# Antibody side-chain swaps against a Crinkler effector domain

The target was a Crinkler effector protein N-terminal domain-containing protein from Glomeromycetes.

Target sequence: MLGCIILGEENAFPVDFDTNKTIGHLKGAIKEQAGLVEPAHKLILWRVNIPENEKYEIHEGINIKEMFRGEKLVSDLKTIGQVFKIPPPSEHIHIIVELPATTVLMNRNINILSTI

Starting antibody Fv: VH: QVQLVQSGAEVKKPGSSVKVSCKASGGISSNLRISWVRQAPGQGLEWMGWINVNSGTLNYAQKFQGRVIITADESSNTAYMELNSLKSEDTAVYYCAKMGEDDDDDDDDDDDDWEDIWGQGTMVTVSS VL: DIVLTQTPLSLPVSLGDQASISCRSSQSVLDYHGDIYFHWYLQKPGQSPKLLIYKVSNRASGVPDRFSGSGSGTDFTLKISRVEAEDLGVYFCSQESLGRRATFGAGTKLELK

Backbone model:
């Protein structure tokens, strides 16, 4: 079982840990569990290992790589077993989910302004 | 080889502030993380926080949150540590250090990978 | 914060002795990448700390092979196979796992009997 948190939200949620499923399947499970409107393949996942009682350190604007030695999961085709080579410890955040939605709206607004 | 040179010793009164500088020189990379560690006389080492001089990313030890301000000047490769509301128990040698890191480059040929560099230390004495 | 407990706090030796210093962490410091950011330092009087061992068992540059580190989970050990006069001083264990937040053990003074 993987502990997941959406960047900027307070509450973590569990996702089933199946070593034979891909990161793309994990993104689909995250989308379903969290009720996200974003397409699953556009979710940005970071592998971390943060004790759940320290989740208050996870906030928007944080540098996940520097603060938590986070690794961005860039290949949707790798299996969960290839990414989590040892059983993840219980009561930890293992995945930080970063949502892309505001970037798309920002880019559209910039294009409208430049065509004026 | 990177070298860290700190500012000189200081004598301070209780309630005042101190600001210690740490200048990096030599073969500096574009990823300069400077940690601050203090040591009271006859005591152990106590981490205070770190700053990435290039990105400005910070992390403070909880004990010092609200009393310590760590800053940097990227153009001079200098980090600063300011400790406010000084007390006699803040009497210590204050070190800066560039602690070793993994290189996460997959093409790394594994030479010169982990190296800690410590400054000479700055004695701060707090007395009435 | 992760608390590191060193034992012993004082280790009297004769030159040529084998020495062993233990460090126990209050919780696991294992990273998912299989990395453990657990280190050993030597501090001689009037000097800055010097790195001896990084990531459990890797000797820093210039450190003699009489120094070895080992451990897993919460229990870590530094061994010196034959103590020399230059090895005298205070040894600190350290870790830097979550948030690159470092903590140190209280130190072990290696001194002549």
């Amino acid at each position: 079982m993987l502990g997941c948190i959406i960047l900027g939200e307070e509450n973590a949620f569990p996702v089933d840990f199946d070593t034979n499923k891909t990161i793309g399947h994990l993104k689909g499970a995250i989308k379903e569990q969290a009720g996200l409107v974003e397409p699953a393949h556009k979710l940005i996942l970071w592998r971390v290992n943060i004790p759940e009682n320290e989740k208050y350190e996870i906030h928007e604007g944080i540098n996940i790589k520097e603060m938590f030695r986070g690794e961005k999961l860039v290949s949707d085709l790798k299996t969960i077993g290839q990414v989590f080579k040892i059983p993840p410890p219980s009561e930890h955040i293992h995945i930080i989910v970063e949502l892309p939605a505001t970037t798309v709206l920002m880019n559209r607004n910039i294009n409208i302004l430049s065509t004026i | 080889q990177v070298q860290l040179v700190q500012s000189g010793a200081e004598v301070k009164k209780p309630g005042s502030s101190v600001k210690v500088s740490c200048k990096a020189s030599g073969g500096i990379s574009s990823n300069l993380r400077i940690s601050w560690v203090r040591q009271a006389p006859g005591q152990g080492l106590e981490w205070m926080g770190w700053i990435n001089v290039n990105s400005g990313t910070l992390n403070y030890a909880q004990k010092f949150q609200g009393r310590v301000i760590i800053t940097a000047d990227e153009s001079s490769n200098t980090a600063y540590m300011e400790l406010n509301s000084l007390k006699s128990e803040d009497t210590a040698v204050y070190y800066c250090a560039k602690m070793g890191e993994d290189d996460d480059d997959d093409d790394d040929d594994d030479d010169d990978d982990w190296e800690d560099i410590w400054g000479q230390g700055t004695m701060v004495t707090v007395s009435s | 914060d992760i608390v590191l407990t060193q034992t012993p706090l004082s280790l009297p030796v004769s030159l040529g002795d084998q020495a062993s210093i233990s460090c126990r962490s209050s919780q696991s410091v294992l990273d998912y990448h299989g990395d453990i950011y657990f280190h050993w330092y030597l501090q001689k009087p009037g000097q800055s700390p010097k790195l001896l061992i990084y990531k459990v068992s890797n000797r820093a540059s210039g450190v003699p092979d009489r120094f070895s580190g080992s451990g897993s989970g919460t229990d870590f050990t530094l061994k010196i196979s034959r103590v020399e006069a230059e090895d005298l001083g205070v040894y600190f264990c350290s870790q830097e796992s979550l948030g690159r937040r470092a903590t140190f053990g209280a130190g072990t003074k290696l001194e002549l009997k």

The site centred on a helical stretch of the target, Lys65 to Phe68, and the adjoining loop residue Arg69. VH CDR2 covered target Glu66 and Met67, while VL CDR1 and CDR3 surrounded Arg69 and reached toward Arg47, Asn49 and Glu54.

All structures and binding changes here were computed by a predictive model, not measured. Numbering is sequential along each chain; binder residues carry VH or VL, and other numbered residues are the target's.

## VH Asp104Glu

With VH Asp104Glu, predicted affinity was maintained. Both acids formed a salt bridge with Lys65, so the extra methylene seemed to matter little. The starting design remained the current lead.

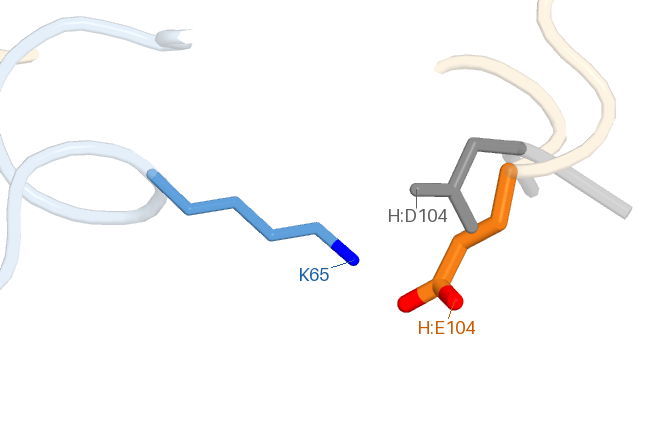
VH Asp104Glu beside Lys65, with the old side chain gray, the new one orange and target residues blue. These views use one predicted model apiece and draw its polar contacts as dashes; the description keeps to bonds found in a majority of the models.

## VH Thr57Val/VL Glu96Lys

The binder bearing VH Thr57Val/VL Glu96Lys was predicted to stick about as well as the current lead, which stayed. Valine gave up threonine's hydrogen bond to Glu66 but rested against Asn63 and Glu66. Lysine lost glutamate's salt bridge and backbone hydrogen bond to Arg69. New hydrogen bonds elsewhere, including VL Tyr37 to Arg69, may have compensated.

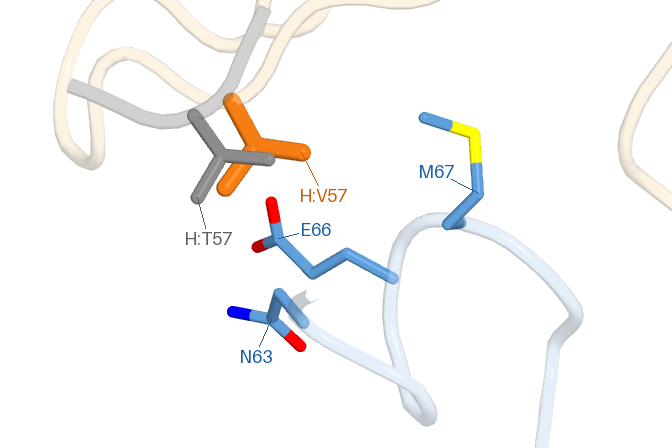
VH Thr57Val with target Asn63, Glu66 and Met67.

## VH Ser30Asp/VL Leu30Val

The VH Ser30Asp/VL Leu30Val variant brought neither gain nor loss in modelled binding and was set aside. VH position 30 had no stable partner either way. In VL, the shorter valine no longer reached Ile86 but kept the backbone hydrogen bond to Asn49.

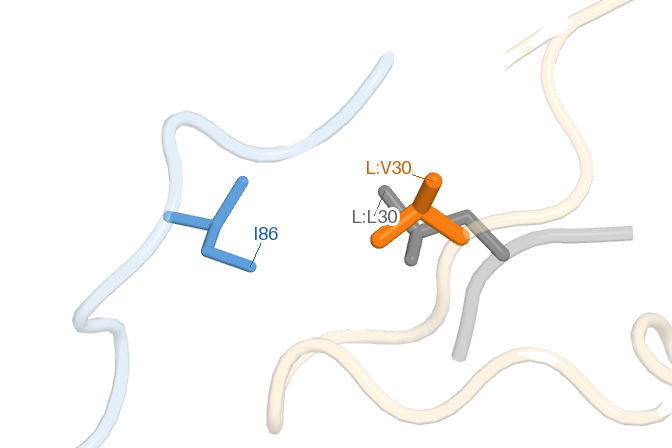
VL Leu30Val with target Ile86.

## VL Leu98Met

VL Leu98Met left predicted affinity about level and was not kept. Leucine had lain against Ile50, Pro51, Glu54 and Phe68, whereas methionine met only Ile50, suggesting that this exact fit was dispensable.

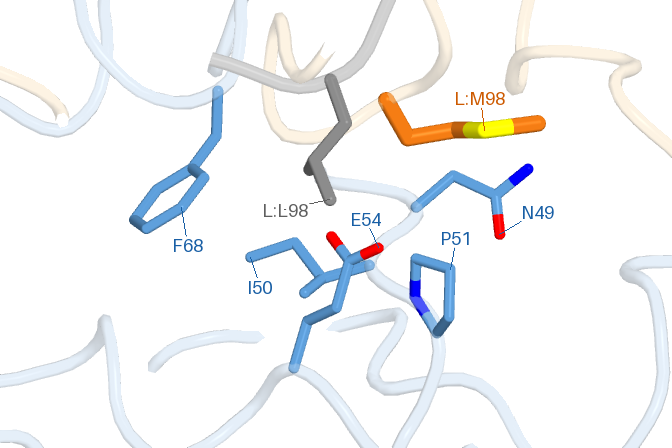
VL Leu98Met with target Ile50, Pro51, Glu54 and Phe68.

## VL His33Arg

The binder carrying VL His33Arg was expected to hold on much like the current lead and did not replace it. Histidine's hydrogen bonds to Arg47 and Glu71 disappeared, and arginine lay against Arg47, positive beside positive. The contacts did not explain why this was tolerated.

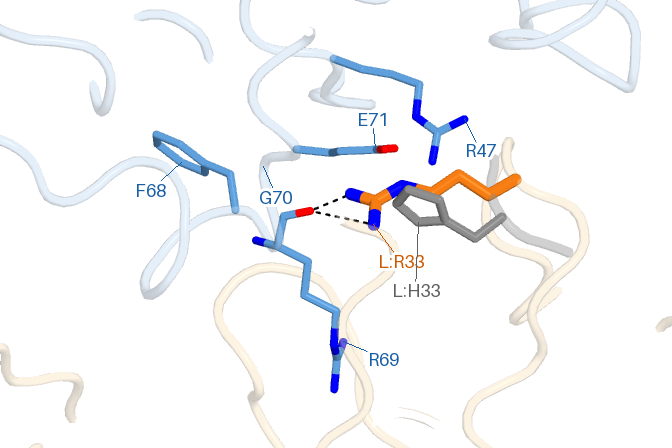
VL His33Arg with target Arg47, Arg69 and Glu71.

## VL Tyr37His/VL Leu98Met

The VL Tyr37His/VL Leu98Met variant was dropped for weaker predicted binding. It could not be placed reliably on the target, leaving its contacts unknown. Since the methionine alone had been neutral, suspicion fell on losing the tyrosine that leaned on Arg69.

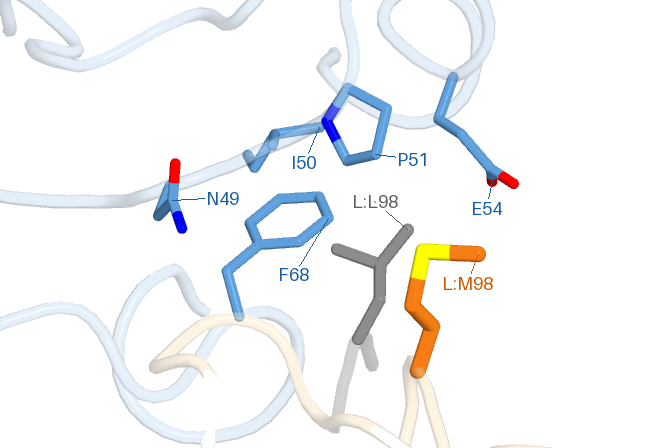
The VL Leu98Met swap of this pair, with target Ile50, Pro51, Glu54 and Phe68.

## VH Glu101Asp/VL Asp31Tyr

With VH Glu101Asp/VL Asp31Tyr, predicted affinity improved greatly, and this variant became the current lead. The VH glutamate had lacked a stable partner, but the shorter aspartate formed a salt bridge with Arg69. In VL, an aspartate that only grazed Arg69 and Ile86 gave way to a tyrosine making a backbone hydrogen bond to Asn49. VL Tyr32 also settled against Arg69, while VH Ser55 lost its hydrogen bond to Glu66. Better charge pairing around Arg69 plausibly helped, though neither swap was tested alone.

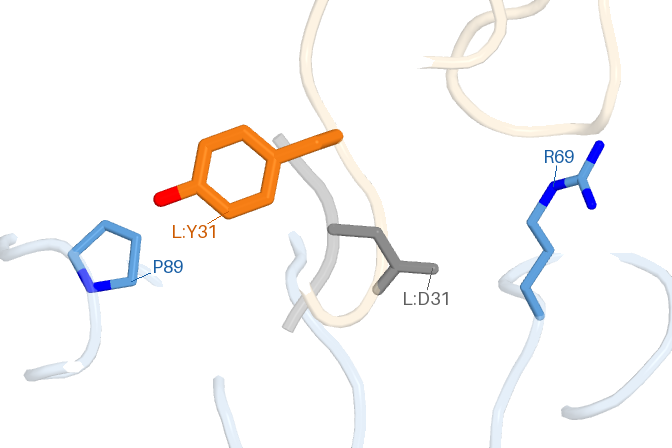
VL Asp31Tyr with target Arg69 and Pro89.

## VL Tyr37Ser

The binder bearing VL Tyr37Ser was predicted to stick far worse than the current lead, and no trustworthy binding geometry emerged. Tyrosine had lain against Arg69, and an aromatic ring offers arginine a broad surface that a small serine cannot. That was probably the costly loss.

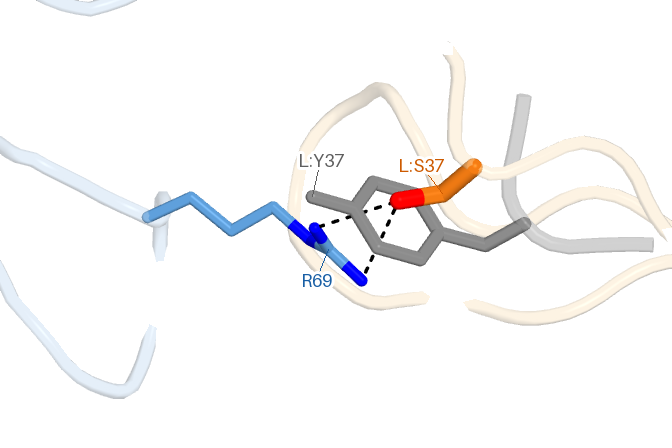
VL Tyr37Ser with target Arg69.

## VH Asp102Trp

The VH Asp102Trp variant was discarded, its computed binding far weaker. Aspartate had only brushed Arg69; tryptophan pressed against Glu66 and Arg69, and the binder shifted. VL Tyr32 left Arg69 for Arg47, Val48 and Phe84, VH Arg33 lost its salt bridge to Glu66, and VL Leu98 left Ile50. Added bulk, or lost negative charge near Arg69, may have unsettled the interface.

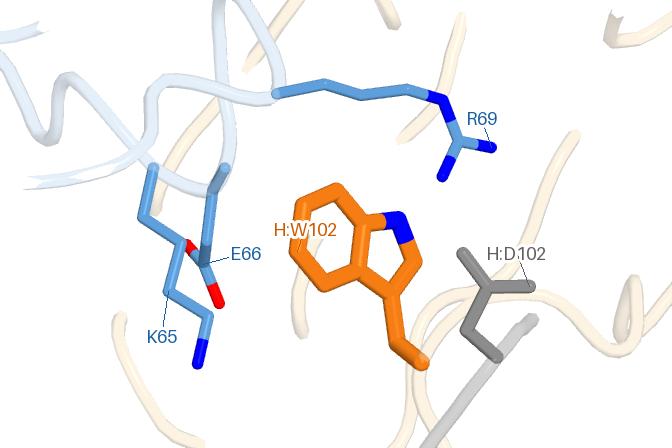
VH Asp102Trp with target Lys65, Glu66 and Arg69, the old binder overlaid on the new pose.

## VL Tyr31Glu/VL Arg100Pro

After VL Tyr31Glu/VL Arg100Pro, predicted affinity worsened. Glutamate traded the backbone hydrogen bond to Asn49 for a salt bridge with Lys85. Proline still touched Arg69 and removed a like charge beside it, but lost arginine's hydrogen bond to the Glu66 backbone. The salt bridges from VH Arg33 to Glu66 and VH Asp101 to Arg69 also broke, and the losses apparently outweighed the gains.

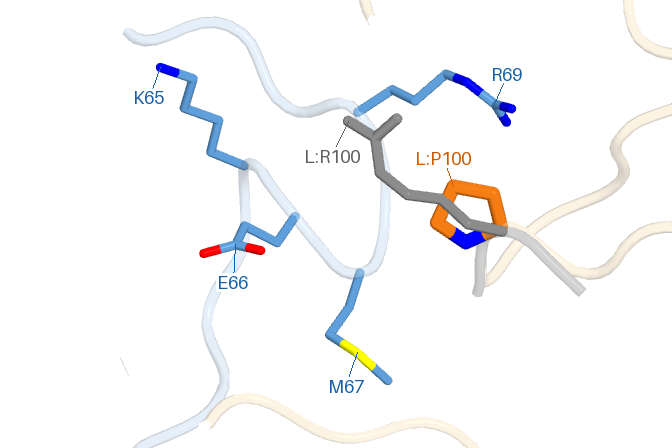
VL Arg100Pro with target Lys65, Glu66, Met67 and Arg69.

## VL Tyr32Asn

The binder carrying VL Tyr32Asn was expected to hold on better than the current lead and replaced it. Tyrosine had rested on Arg69, whereas asparagine merely skimmed Asn49 and Arg69. VL Arg100 gained contact with Glu66, and VL His33 lost a hydrogen bond to Arg47. These changes offered no clear reason for the gain.

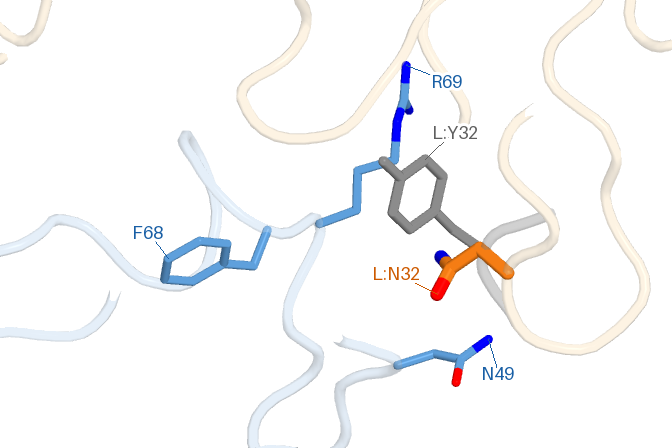
VL Tyr32Asn with target Asn49, Phe68 and Arg69.

## VL His33Phe

The VL His33Phe variant came out about even in modelled binding and was not adopted. Histidine had touched Arg47 and hydrogen-bonded to the Val48 backbone. Phenylalanine spread across Arg47, Val48, Asn49 and Phe84, perhaps repaying the lost bond with buried surface.

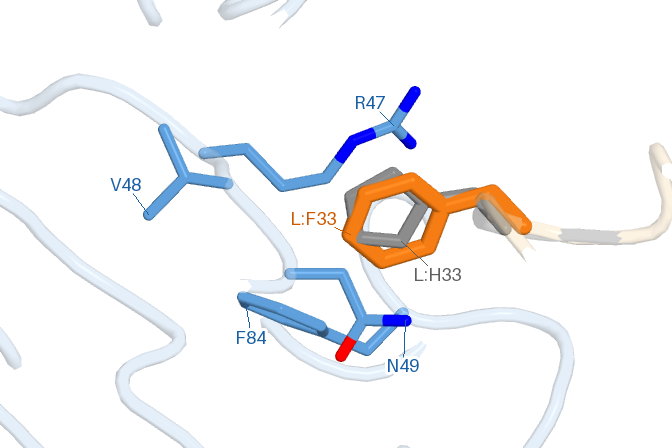
VL His33Phe with target Arg47, Val48, Asn49 and Phe84.

## VL Tyr31Phe

VL Tyr31Phe lowered predicted affinity. Phenylalanine sat against Asn49 and Arg69, but the backbone hydrogen bond to Asn49 was gone. VL Leu98 also let go of Phe68, and VL Arg100 lost contacts with Lys65 and Glu66. The missing hydroxyl may have influenced how these loops were seated.

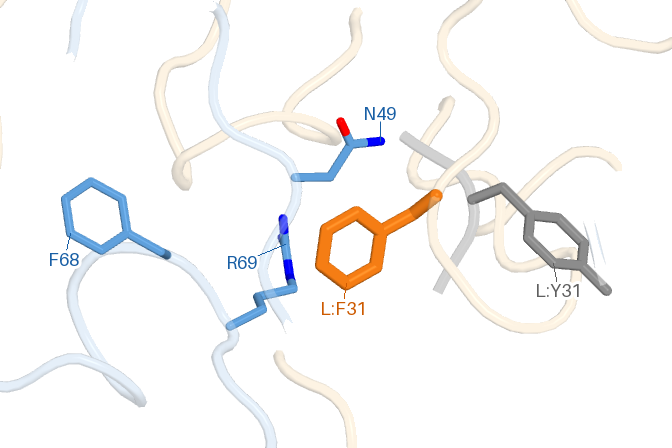
VL Tyr31Phe with target Asn49, Phe68 and Arg69, the old binder overlaid on the new pose.

## VL Tyr37Asn

The binder bearing VL Tyr37Asn was predicted to stick less well than the current lead. Asparagine scarcely reached Arg69, and VH Asp106 came near the like-charged Glu71. Together with the histidine and serine variants, this suggested that smaller polar residues could not support Arg69 as tyrosine did.

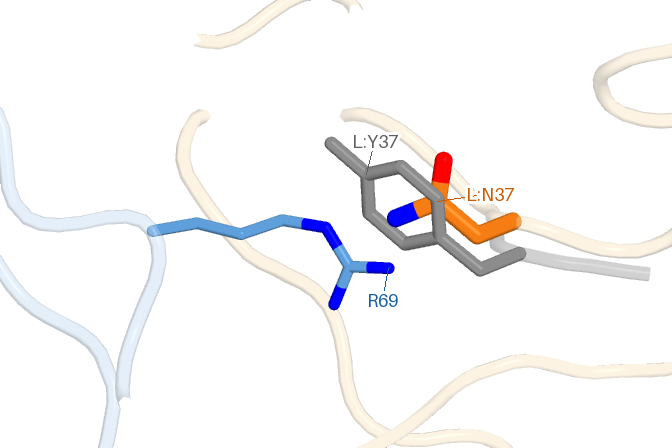
VL Tyr37Asn with target Arg69.

## VL Gly99Leu

The VL Gly99Leu variant was a keeper, with stronger predicted binding. Glycine had shared a main-chain hydrogen bond with Met67; leucine instead nestled against Glu54, Glu57 and Phe68 as the binder shifted. VH Trp50, VH Ser55 and VH Thr57 gained contacts around Glu66 and Asn63. Lost were the VH Arg33 salt bridge to Glu66, the VL Tyr31 bond to Asn49 and the VL Leu98 contact with Ile50. Burying leucine beside Phe68 plausibly helped pay for that rearrangement.

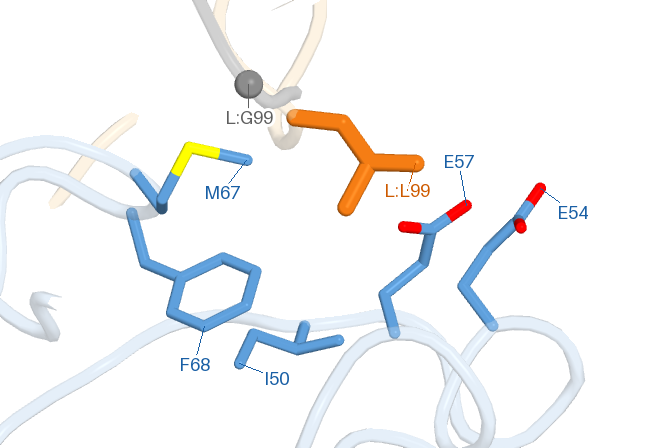
VL Gly99Leu with target Ile50, Glu54, Glu57, Met67 and Phe68.

## The resulting design

The best design combined VH Glu101Asp/VL Asp31Tyr/VL Tyr32Asn/VL Gly99Leu. It was predicted to bind far better than the start, with a confidently modelled interface.

Final sequence: VH: QVQLVQSGAEVKKPGSSVKVSCKASGGISSNLRISWVRQAPGQGLEWMGWINVNSGTLNYAQKFQGRVIITADESSNTAYMELNSLKSEDTAVYYCAKMGDDDDDDDDDDDDDWEDIWGQGTMVTVSS VL: DIVLTQTPLSLPVSLGDQASISCRSSQSVLYNHGDIYFHWYLQKPGQSPKLLIYKVSNRASGVPDRFSGSGSGTDFTLKISRVEAEDLGVYFCSQESLLRRATFGAGTKLELK

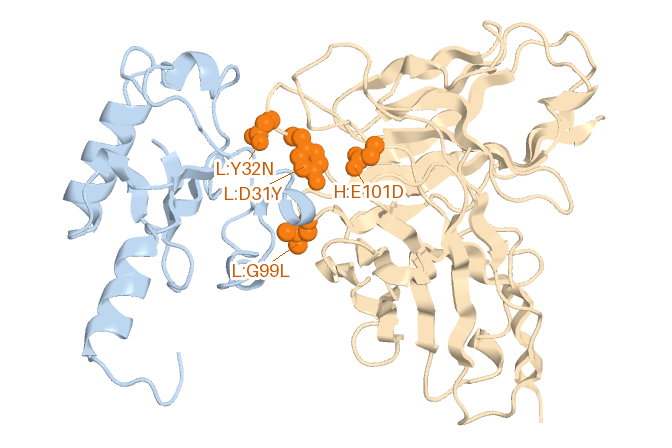
The final complex, target pale blue and binder pale orange, with side chains that differ from the start as orange spheres.

## What this target wants

The predictions favored surrounding target Arg69 with acids and aromatic rings: VH Asp101 and VL Glu96 for salt bridges, VL Tyr31 and VL Tyr37 for close contact. Around Glu66 and Met67, the best design retained aromatic VH Trp50 and hydrogen-bond donors at VH Asn52, VH Ser55 and VL Arg100. The predictions also preferred leucine to glycine at VL 99, beside Phe68, and asparagine to tyrosine at VL 32.

VH 104, VL 33 and VL 98 tolerated single swaps without benefit. The predictions argued against smaller polar residues at VL 37, phenylalanine at VL 31, tryptophan at VH 102, and VL Glu31 combined with VL Pro100.